# Side-chain changes in a minibinder against maleate isomerase

A tryptophan, followed directly by a leucine on the same helix, formed a prominent nonpolar patch at the site examined here. The target was maleate isomerase from Alphaproteobacteria, and the binder was a 75-residue minibinder. All structures and outcomes were computed rather than measured.

Target sequence: MTRLGLLIPSSNVVMEPLAARQPDVQVHVNRLPVLDVPLDPASQAQFALDGQVAAAKLLCDANVDKIVWGGTSASWLEFVHDTVFAKRVTAETGVPTTTTVLQINEELSQRRIKRIGMVTPYTADVARQINRNYDAEGFEVSAWRNYGGSMSHDFAAIPKSVIKTMICEVAKSDVEAIIVMCTNVAAADLSDELSQTLGRPVIDSALSSFRK

Starting binder sequence: MTELEKRQVKLVKKFFDELISFELKDNIVNIEVEFKGETIKMTIKLKDGISDEEKYDLFLLIFNQYVIPAYGGIY

Predicted structure:
């Protein structure tokens, strides 16, 4: 039985219930704190790197074999964030650490997948940044659909029928795999069914976090 | 601007609507931005005695895991 330590953004509501249903993995979860910063012109927030390693070290109390960061924003910001995070946490805890995005990208490379479809809950601008980042890594994002949400709290509420429609629209293109890029989208139940129906992998971000 | 500062500015612009001001001094980054119709000021504290590459890595960790979520950002 693999013991998995999962770090998630505090707004994620999809991964914990899903983790409880994984038969081959015992998942221990810690949530990274979010500062309560008002959108008030008079206030000035101060940020420092506090608590990230501490949250990972609390997972080590459960004797986890592996730590995974469950956020996917590196896909539209910079992939290097996740390599930096993984290196830092591994060094500080002694526990092998990776991220959801790194695991997705490793699976794509190991399977020699190049042409991909991308399904996201995000705005068009964010979706295009993801596409550019994947193109720069040697993939080809040849079809995509974005829901157009801007608030992470809303992503878990996107109906499965809408997610399914987006996946099926992307599947009209000659893509080798379809990625649902966001761990706060409730698409896990769809991935096995649609992979069989469409004849190619549908890779759900939340499920990808629980592999290995 | 230094190469470090150019990278930091590029990162900030990926999330916020407008960059009003940016200053890196004594390992403290002071940033003023427009976001969703509001002017926001923030300070990001980096570590002393590390290379510019390490300072960027630290900035990226703080920006992605603390700044973006603090303003309701997607991750």
């Amino acid at each position: 039985m693999t013991r998995l330590g999962l770090l998630i953004p505090s707004s994620n509501v999809v991964m914990e219930p899903l983790a409880a249903r994984q038969p081959d993995v015992q998942v221990h979860v810690n949530r990274l704190p979010v500062l309560d910063v008002p959108l008030d012109p008079a206030s000035q927030a101060q940020f420092a790197l506090d608590g990230q390693v501490a949250a990972a070290k609390l997972l080590c109390d459960a004797n986890v074999d592996k730590i995974v960061w469950g956020g996917t924003s590196a896909s539209w910001l910079e992939f290097v964030h996740d390599t930096v995070f993984a290196k830092r946490v591994t060094a500080e805890t002694g526990v092998p650490t990776t991220t959801t995005v790194l695991q997705i990208n490793e699976e794509l490379s190991q399977r020699r997948i190049k042409r991909i479809g991308m399904v996201t809950p995000y705005t068009a601008d964010v979706a295009r940044q993801i596409n550019r980042n994947y193109d720069a890594e040697g993939f080809e994002v040849s079809a995509w659909r974005n829901y157009g949400g801007s608030m992470s709290h809303d992503f878990a509420a996107i109906p499965k029928s809408v997610i399914k429609t987006m996946i099926c629209e992307v599947a009209k293109s000659d893509v080798e795999a379809i990625i649902v890029m966001c761990t706060n989208v409730a698409a896990a139940d769809l991935s096995d069914e649609l992979s069989q129906t469409l004849g190619r992998p549908v890779i759900d971000s939340a499920l990808s976090s629980f592999r290995k | 601007m230094t190469e470090l500062e150019k990278r930091q500015v590029k990162l900030v612009k990926k999330f916020f609507d407008e960059l009003i001001s940016f200053e890196l001094k004594d390992n403290i980054v002071n940033i003023e931005v427009e976001f969703k119709g509001e002017t926001i000021k923030m300070t990001i504290k980096l570590k002393d005695g590390i290379s510019d590459e390490e300072k960027y890595d630290l900035f990226l960790l703080i920006f992605n895991q603390y700044v973006i979520p603090a303003y309701g950002g997607i991750y």

In the starting model, the binder's second helix lay across target Trp76, Leu77, His81 and Val84. Its first helix also reached Trp76 and Leu77, while its third strand paired with the target backbone at Ala45 and Phe47. Each variant was made from, and compared with, the best design at that point, called the current lead.

## Gln8 to Met

The Gln8 to Met variant showed a large loss in predicted binding relative to the starting design. Gln8, in the binder's first helix, had no persistent target contact, and the variant could not be placed reliably on the target. The contacts offered no explanation, and Gln8 was retained.

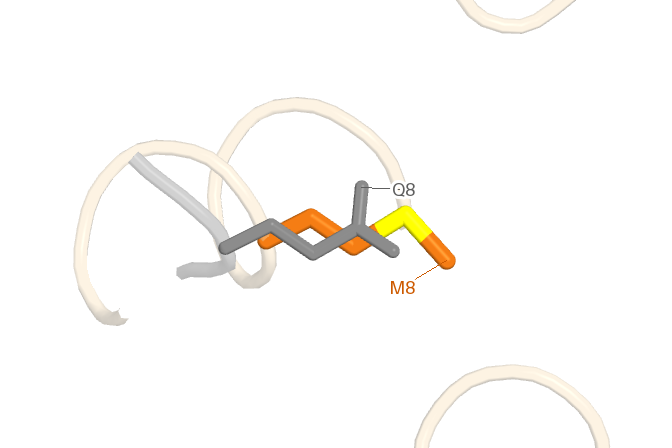
Gln8 to Met, with the old side chain gray and the new one orange; target residues, blue in close-ups, were too distant to draw. These views use one predicted model apiece and draw its polar contacts as dashes; a bond that most other predictions lack is treated as absent in the text.

## Glu32 to Val

As a result of changing Glu32 to Val, predicted affinity rose. Neither residue made lasting contact with the target from this position in the binder's second strand. Valine's branched side chain suits strands, so the benefit may have come through the binder's own fold. This variant became the current lead.

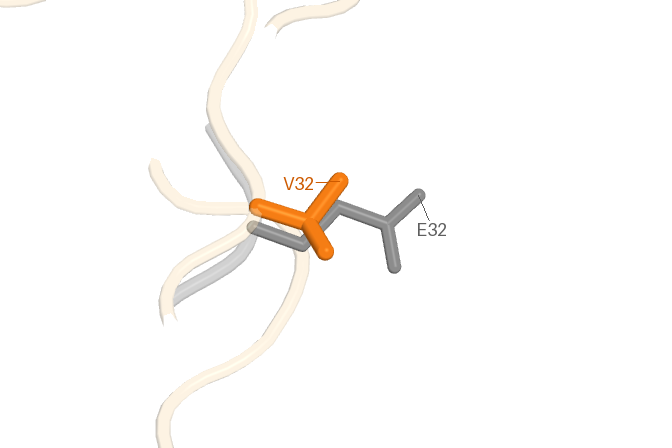
Glu32 to Val, with no target residue near enough to draw.

## Lys41 to Asn

Changing Lys41 to Asn made predicted binding much weaker. In the binder's third strand, both residues rested against target Gln44 and formed a backbone hydrogen bond with target Ala45. Elsewhere, binder Gln65 lost contact with target Leu32, and binder Tyr66 lost its hydrogen bond to the target Asp50 backbone, suggesting an indirect effect. Lys41 was kept.

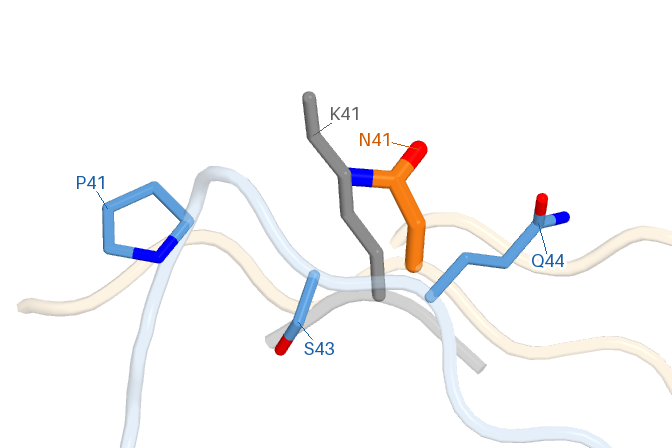
Lys41 to Asn, beside target Pro41, Ser43 and Gln44.

## Leu11 to Lys

Modelled binding was severely impaired when Leu11 was changed to Lys. The leucine, in the binder's first helix, had lain against target Leu77 and Glu78, whereas the variant had no dependable placement. A charge may have been poorly tolerated against nonpolar Leu77. The change was dropped.

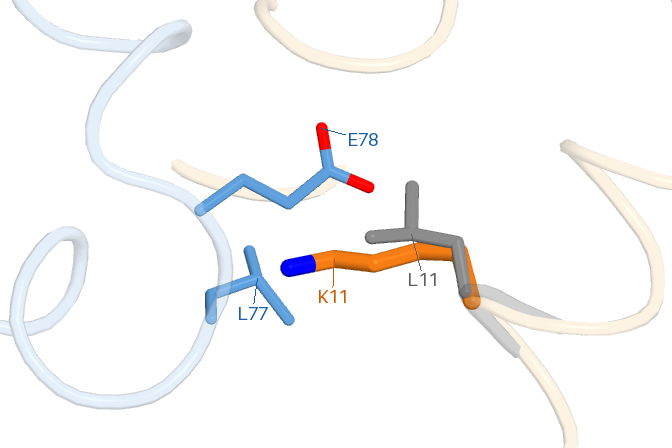
Leu11 to Lys, with the variant superimposed on the earlier design's pose near target Leu77 and Glu78.

## Pro69 to Gln

The Pro69 to Gln variant gave a large gain in predicted binding over the current lead. Proline, in the binder's second helix, had only grazed target Val34. Glutamine met target Leu35 and Pro38 and hydrogen-bonded to the Val37 backbone. It also restored the backbone NH that proline lacks, which probably suited the helix.

The binder shifted as well: its Lys14 gained a salt bridge with target Glu78, while its Leu11 left target Leu77. Any of these differences could have contributed. The variant became the current lead, carrying Val32 and Gln69.

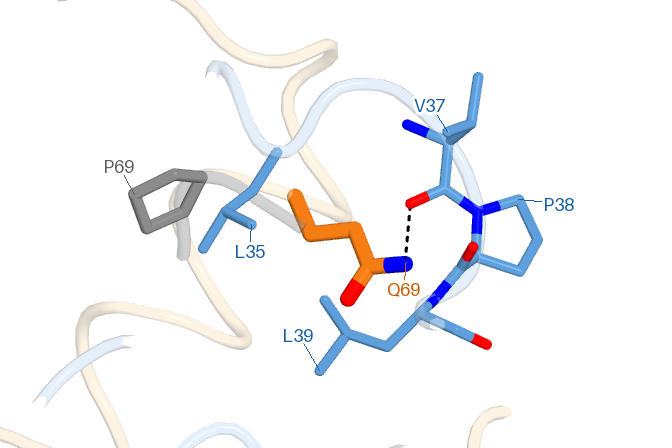
Pro69 to Gln, with the old binder superimposed on the new pose near target Leu35, Val37, Pro38 and Leu39.

## Leu60 to Asn

With Leu60 changed to Asn, predicted affinity fell sharply. This leucine in the binder's second helix had covered target Val80, His81 and Val84. Asparagine stayed against His81 and formed hydrogen bonds to it and to target Glu78, but gave up the valines. The polar bonds apparently did not repay the lost hydrophobic packing, and Leu60 stayed.

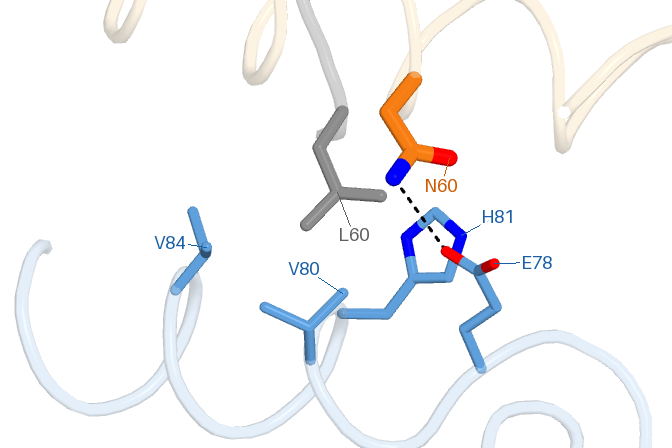
Leu60 to Asn, with target Glu78, Val80, His81 and Val84.

## Phe15 to Ile

Changing Phe15 to Ile made little difference to computed binding. Either side chain reached target Leu77 from the binder's first helix, suggesting that this contact needed nonpolar bulk but not an aromatic ring. The current lead kept Phe15.

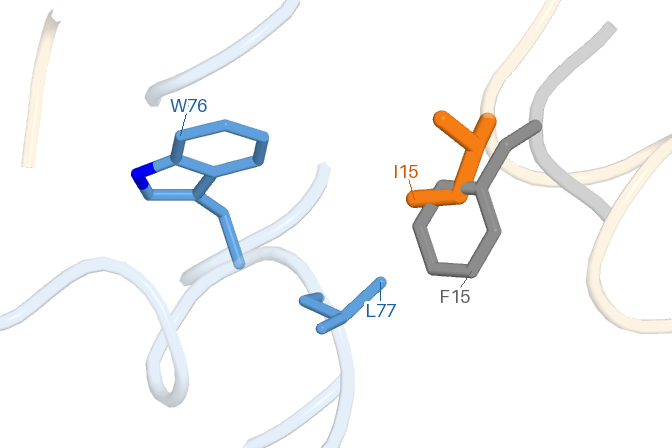
Phe15 to Ile, beside target Trp76 and Leu77.

## Lys47 to Glu

Predicted binding improved when Lys47 was changed to Glu. The lysine, in a binder loop, had no regular partner on the target, whereas glutamate formed a salt bridge with target Arg88. Reversing the charge near an arginine plausibly helped, although other contacts also changed, including a new hydrogen bond from binder Asn64 to target His81. Glu47 joined Val32 and Gln69 in the current lead.

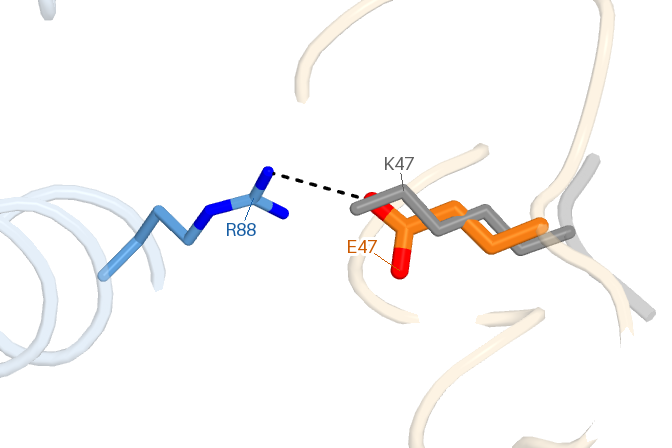
Lys47 to Glu, with target Arg88.

## Lys14 to Leu

The Lys14 to Leu variant fell behind the current lead in predicted binding. From the binder's first helix, lysine had hydrogen-bonded to the target Leu77 backbone and formed a salt bridge with target Glu78. A leucine side chain can do neither, and it merely brushed Glu78, which probably accounted for the loss. Lys14 was retained.

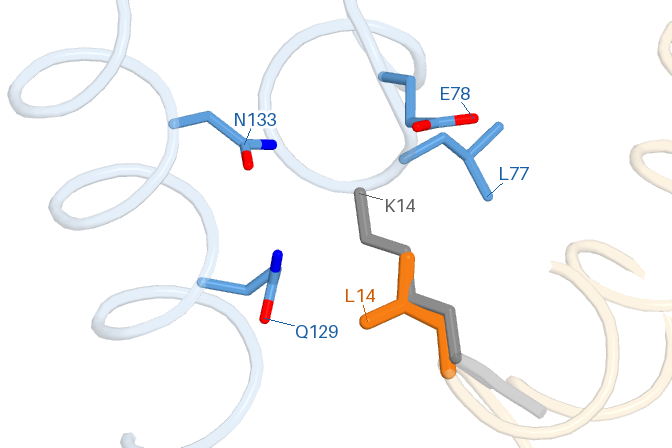
Lys14 to Leu, with target Leu77, Glu78, Gln129 and Asn133.

## Phe15 to Tyr

As a result of changing Phe15 to Tyr, modelled affinity declined. In the current lead, the binder's phenylalanine touched target Trp76 and Leu77. Tyrosine kept Leu77 and hydrogen-bonded to its backbone and to target Glu78, but left Trp76. Binder Lys14 lost its own bond to the Leu77 backbone, so the hydroxyl may have competed with an existing interaction. Phe15 remained.

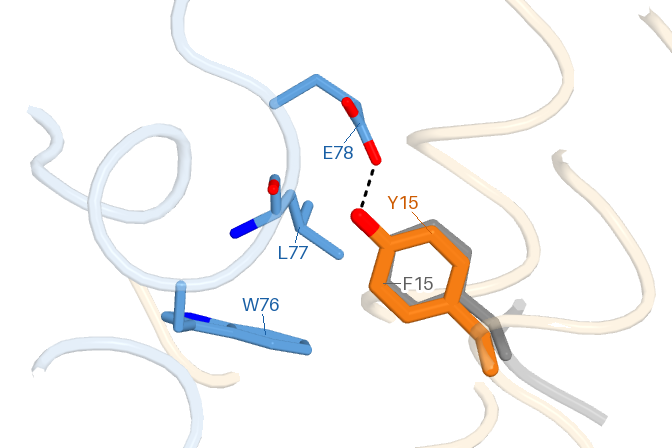
Phe15 to Tyr, with target Trp76, Leu77 and Glu78.

## Asn64 to Ser

Changing Asn64 to Ser left predicted binding about the same. Asparagine, in the binder's second helix, had lain against target Leu77 and His81 and hydrogen-bonded to the latter, while the shorter serine scarcely reached either. The salt bridge between binder Glu47 and target Arg88 also disappeared. The contacts did not explain why these losses were tolerated, and the change was not carried forward.

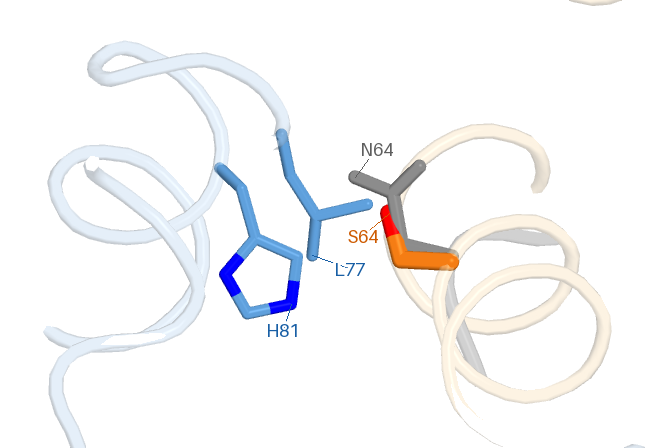
Asn64 to Ser, beside target Leu77 and His81.

## Thr43 to Asn

Computed binding was preserved when Thr43 was changed to Asn. Both small polar residues made only glancing contact with target Gln46 from the binder's third strand, consistent with a peripheral position in this pose. The current lead kept Thr43.

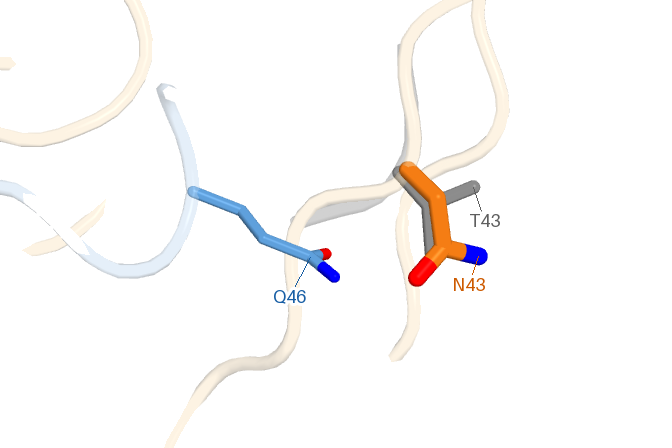
Thr43 to Asn, beside target Gln46.

## Gln69 to Tyr

The Gln69 to Tyr variant was roughly level with the current lead in predicted binding. By this stage, binder Gln69 contacted only target Leu35. Tyrosine extended to target Pro38, Pro41, Gln44 and Ala45 as well, but losses elsewhere at target Val84 and Arg88 may have offset this. The parity also suggested that removing proline had mattered more than installing glutamine specifically. Gln69 stayed.

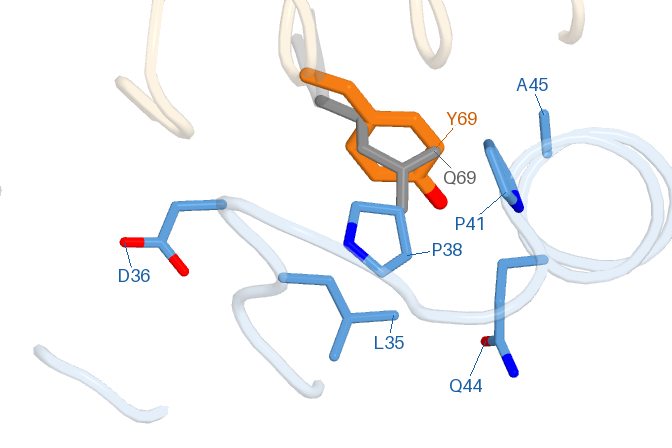
Gln69 to Tyr, with target Leu35, Asp36, Pro38, Pro41, Gln44 and Ala45.

## Glu47 to Tyr

With Glu47 changed to Tyr, predicted affinity dropped steeply. The binder loop lost its salt bridge to target Arg88, the neutral ring only skimmed target Ala45 and Leu49, and the binder shifted. Because that bridge had also vanished in variants that held level, the bulky ring and the repositioning probably contributed to the loss. Glu47 was kept.

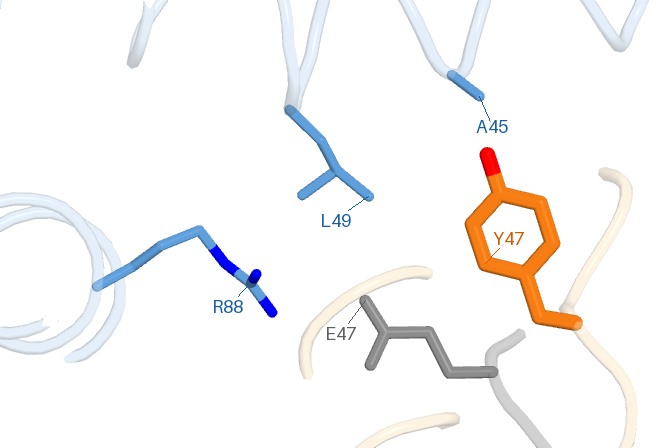
Glu47 to Tyr, with target Ala45, Leu49 and Arg88.

## Tyr66 to Leu

Changing Tyr66 to Leu made modelled binding weaker. Tyrosine, in the binder's second helix, had spanned target Ala45 and Gln46, whereas leucine reached only Ala45. The broad ring seemed to cover this stretch of target helix better, and Tyr66 was retained.

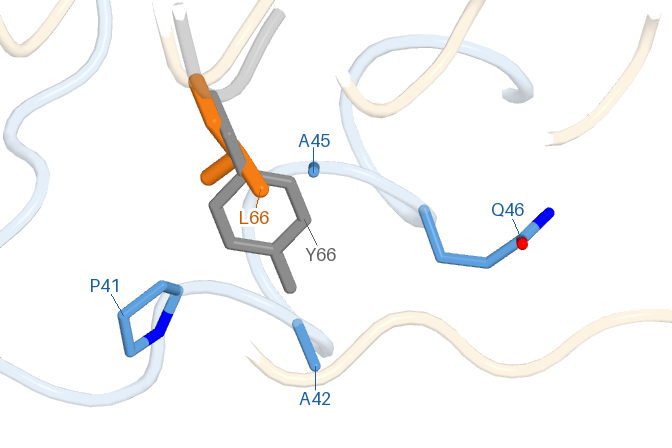
Tyr66 to Leu, with target Pro41, Ala42, Ala45 and Gln46.

## Leu61 to Gln

Predicted binding was impaired when Leu61 was changed to Gln. This leucine in the binder's second helix had nestled among target Leu49, His81, Val84, Phe85 and Arg88. Glutamine kept Leu49 and Val84 and hydrogen-bonded to His81, but lost Phe85 and Arg88. As at binder position 60, an amide appeared to be a poor substitute in largely nonpolar surroundings. Leu61 stayed.

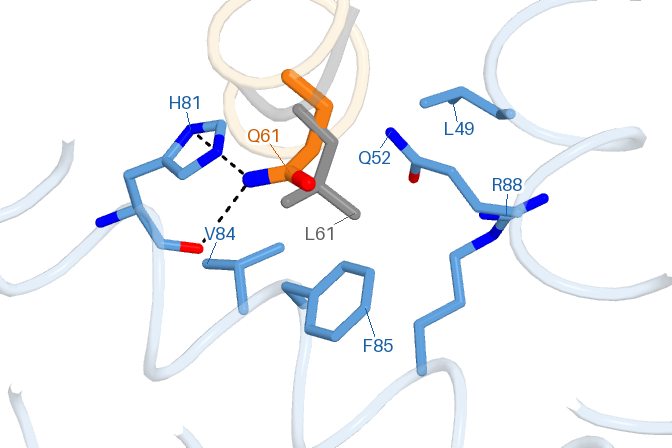
Leu61 to Gln, with target Leu49, Gln52, His81, Val84, Phe85 and Arg88.

## Gln65 to Phe

The Gln65 to Phe variant showed a large loss in predicted binding relative to the current lead. Glutamine, in the binder's second helix, had fitted against target Ala45 and Ala48 while hydrogen-bonding to target Gln52. Phenylalanine contacted target Leu39, Phe47 and Ala48 but could not supply that bond, and binder Leu61 parted from target Phe85. Both the missing bond and the added bulk may have mattered. The change was dropped.

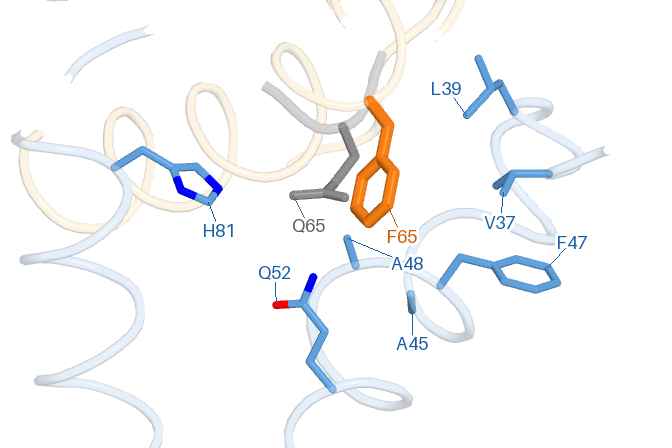
Gln65 to Phe, among target residues including Leu39, Ala45, Phe47, Ala48 and Gln52.

## Asp57 to Met

As a result of changing Asp57 to Met, computed affinity decreased. Both residues leaned on target Val84 from the binder's second helix, so the direct contact did not explain the result. Binder Glu47 and Leu61 lost their contacts with target Arg88, but that had happened elsewhere without penalty. Asp57 was retained.

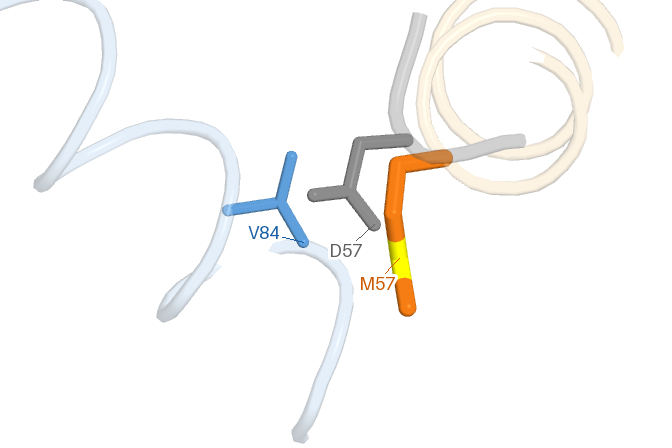
Asp57 to Met, beside target Val84.

## Glu32 to Val, Lys47 to Glu and Pro69 to Gln together

The best design overall carried these three changes. It was predicted to bind far better than the starting design, and its interface was modelled with confidence.

Final binder sequence: MTELEKRQVKLVKKFFDELISFELKDNIVNIVVEFKGETIKMTIKLEDGISDEEKYDLFLLIFNQYVIQAYGGIY

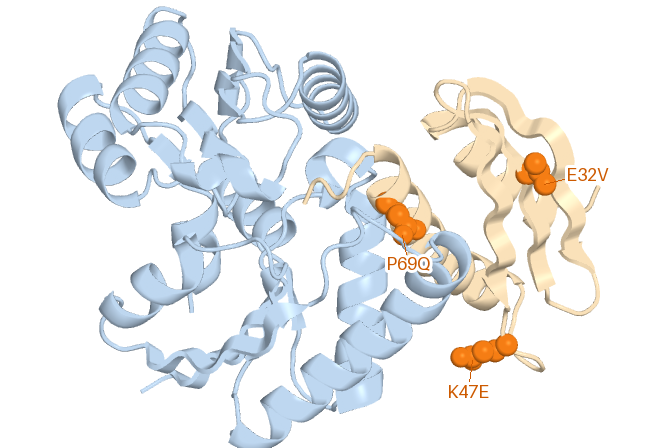
The final complex, with the target pale blue, the binder pale orange and the side chains at the Glu32 to Val, Lys47 to Glu and Pro69 to Gln changes as orange spheres.

The predictions favored an interface carried by the binder's second helix. Leucines at binder positions 60 and 61 suited the target surface around Val80, Val84 and Phe85, and binder Tyr66 suited target Ala45 and Gln46. Binder position 15 accepted Phe or Ile against target Leu77. Binder Val67, Ile68, Tyr71 and Ile74 gathered around target Trp76, and binder Tyr75 bonded to the nearby target backbone, although these positions were not varied.

Polar side chains were favored where they met complementary partners: binder Lys14 with target Glu78 and the Leu77 backbone, binder Gln65 with target Gln52, and binder Glu47 with target Arg88, though this last bridge was easily lost. Binder position 69 did about equally well with Gln or Tyr. The preferences for binder Gln8, Val32, Lys41 and Asp57 were not explained by their own contacts.

On the binder, the predictions argued against proline at 69, lysine at 11, tyrosine at 15 or 47, and the nonpolar replacements tried at 14 and 65. They also disfavored amides at 60 and 61, where new hydrogen bonds came at the expense of hydrophobic packing.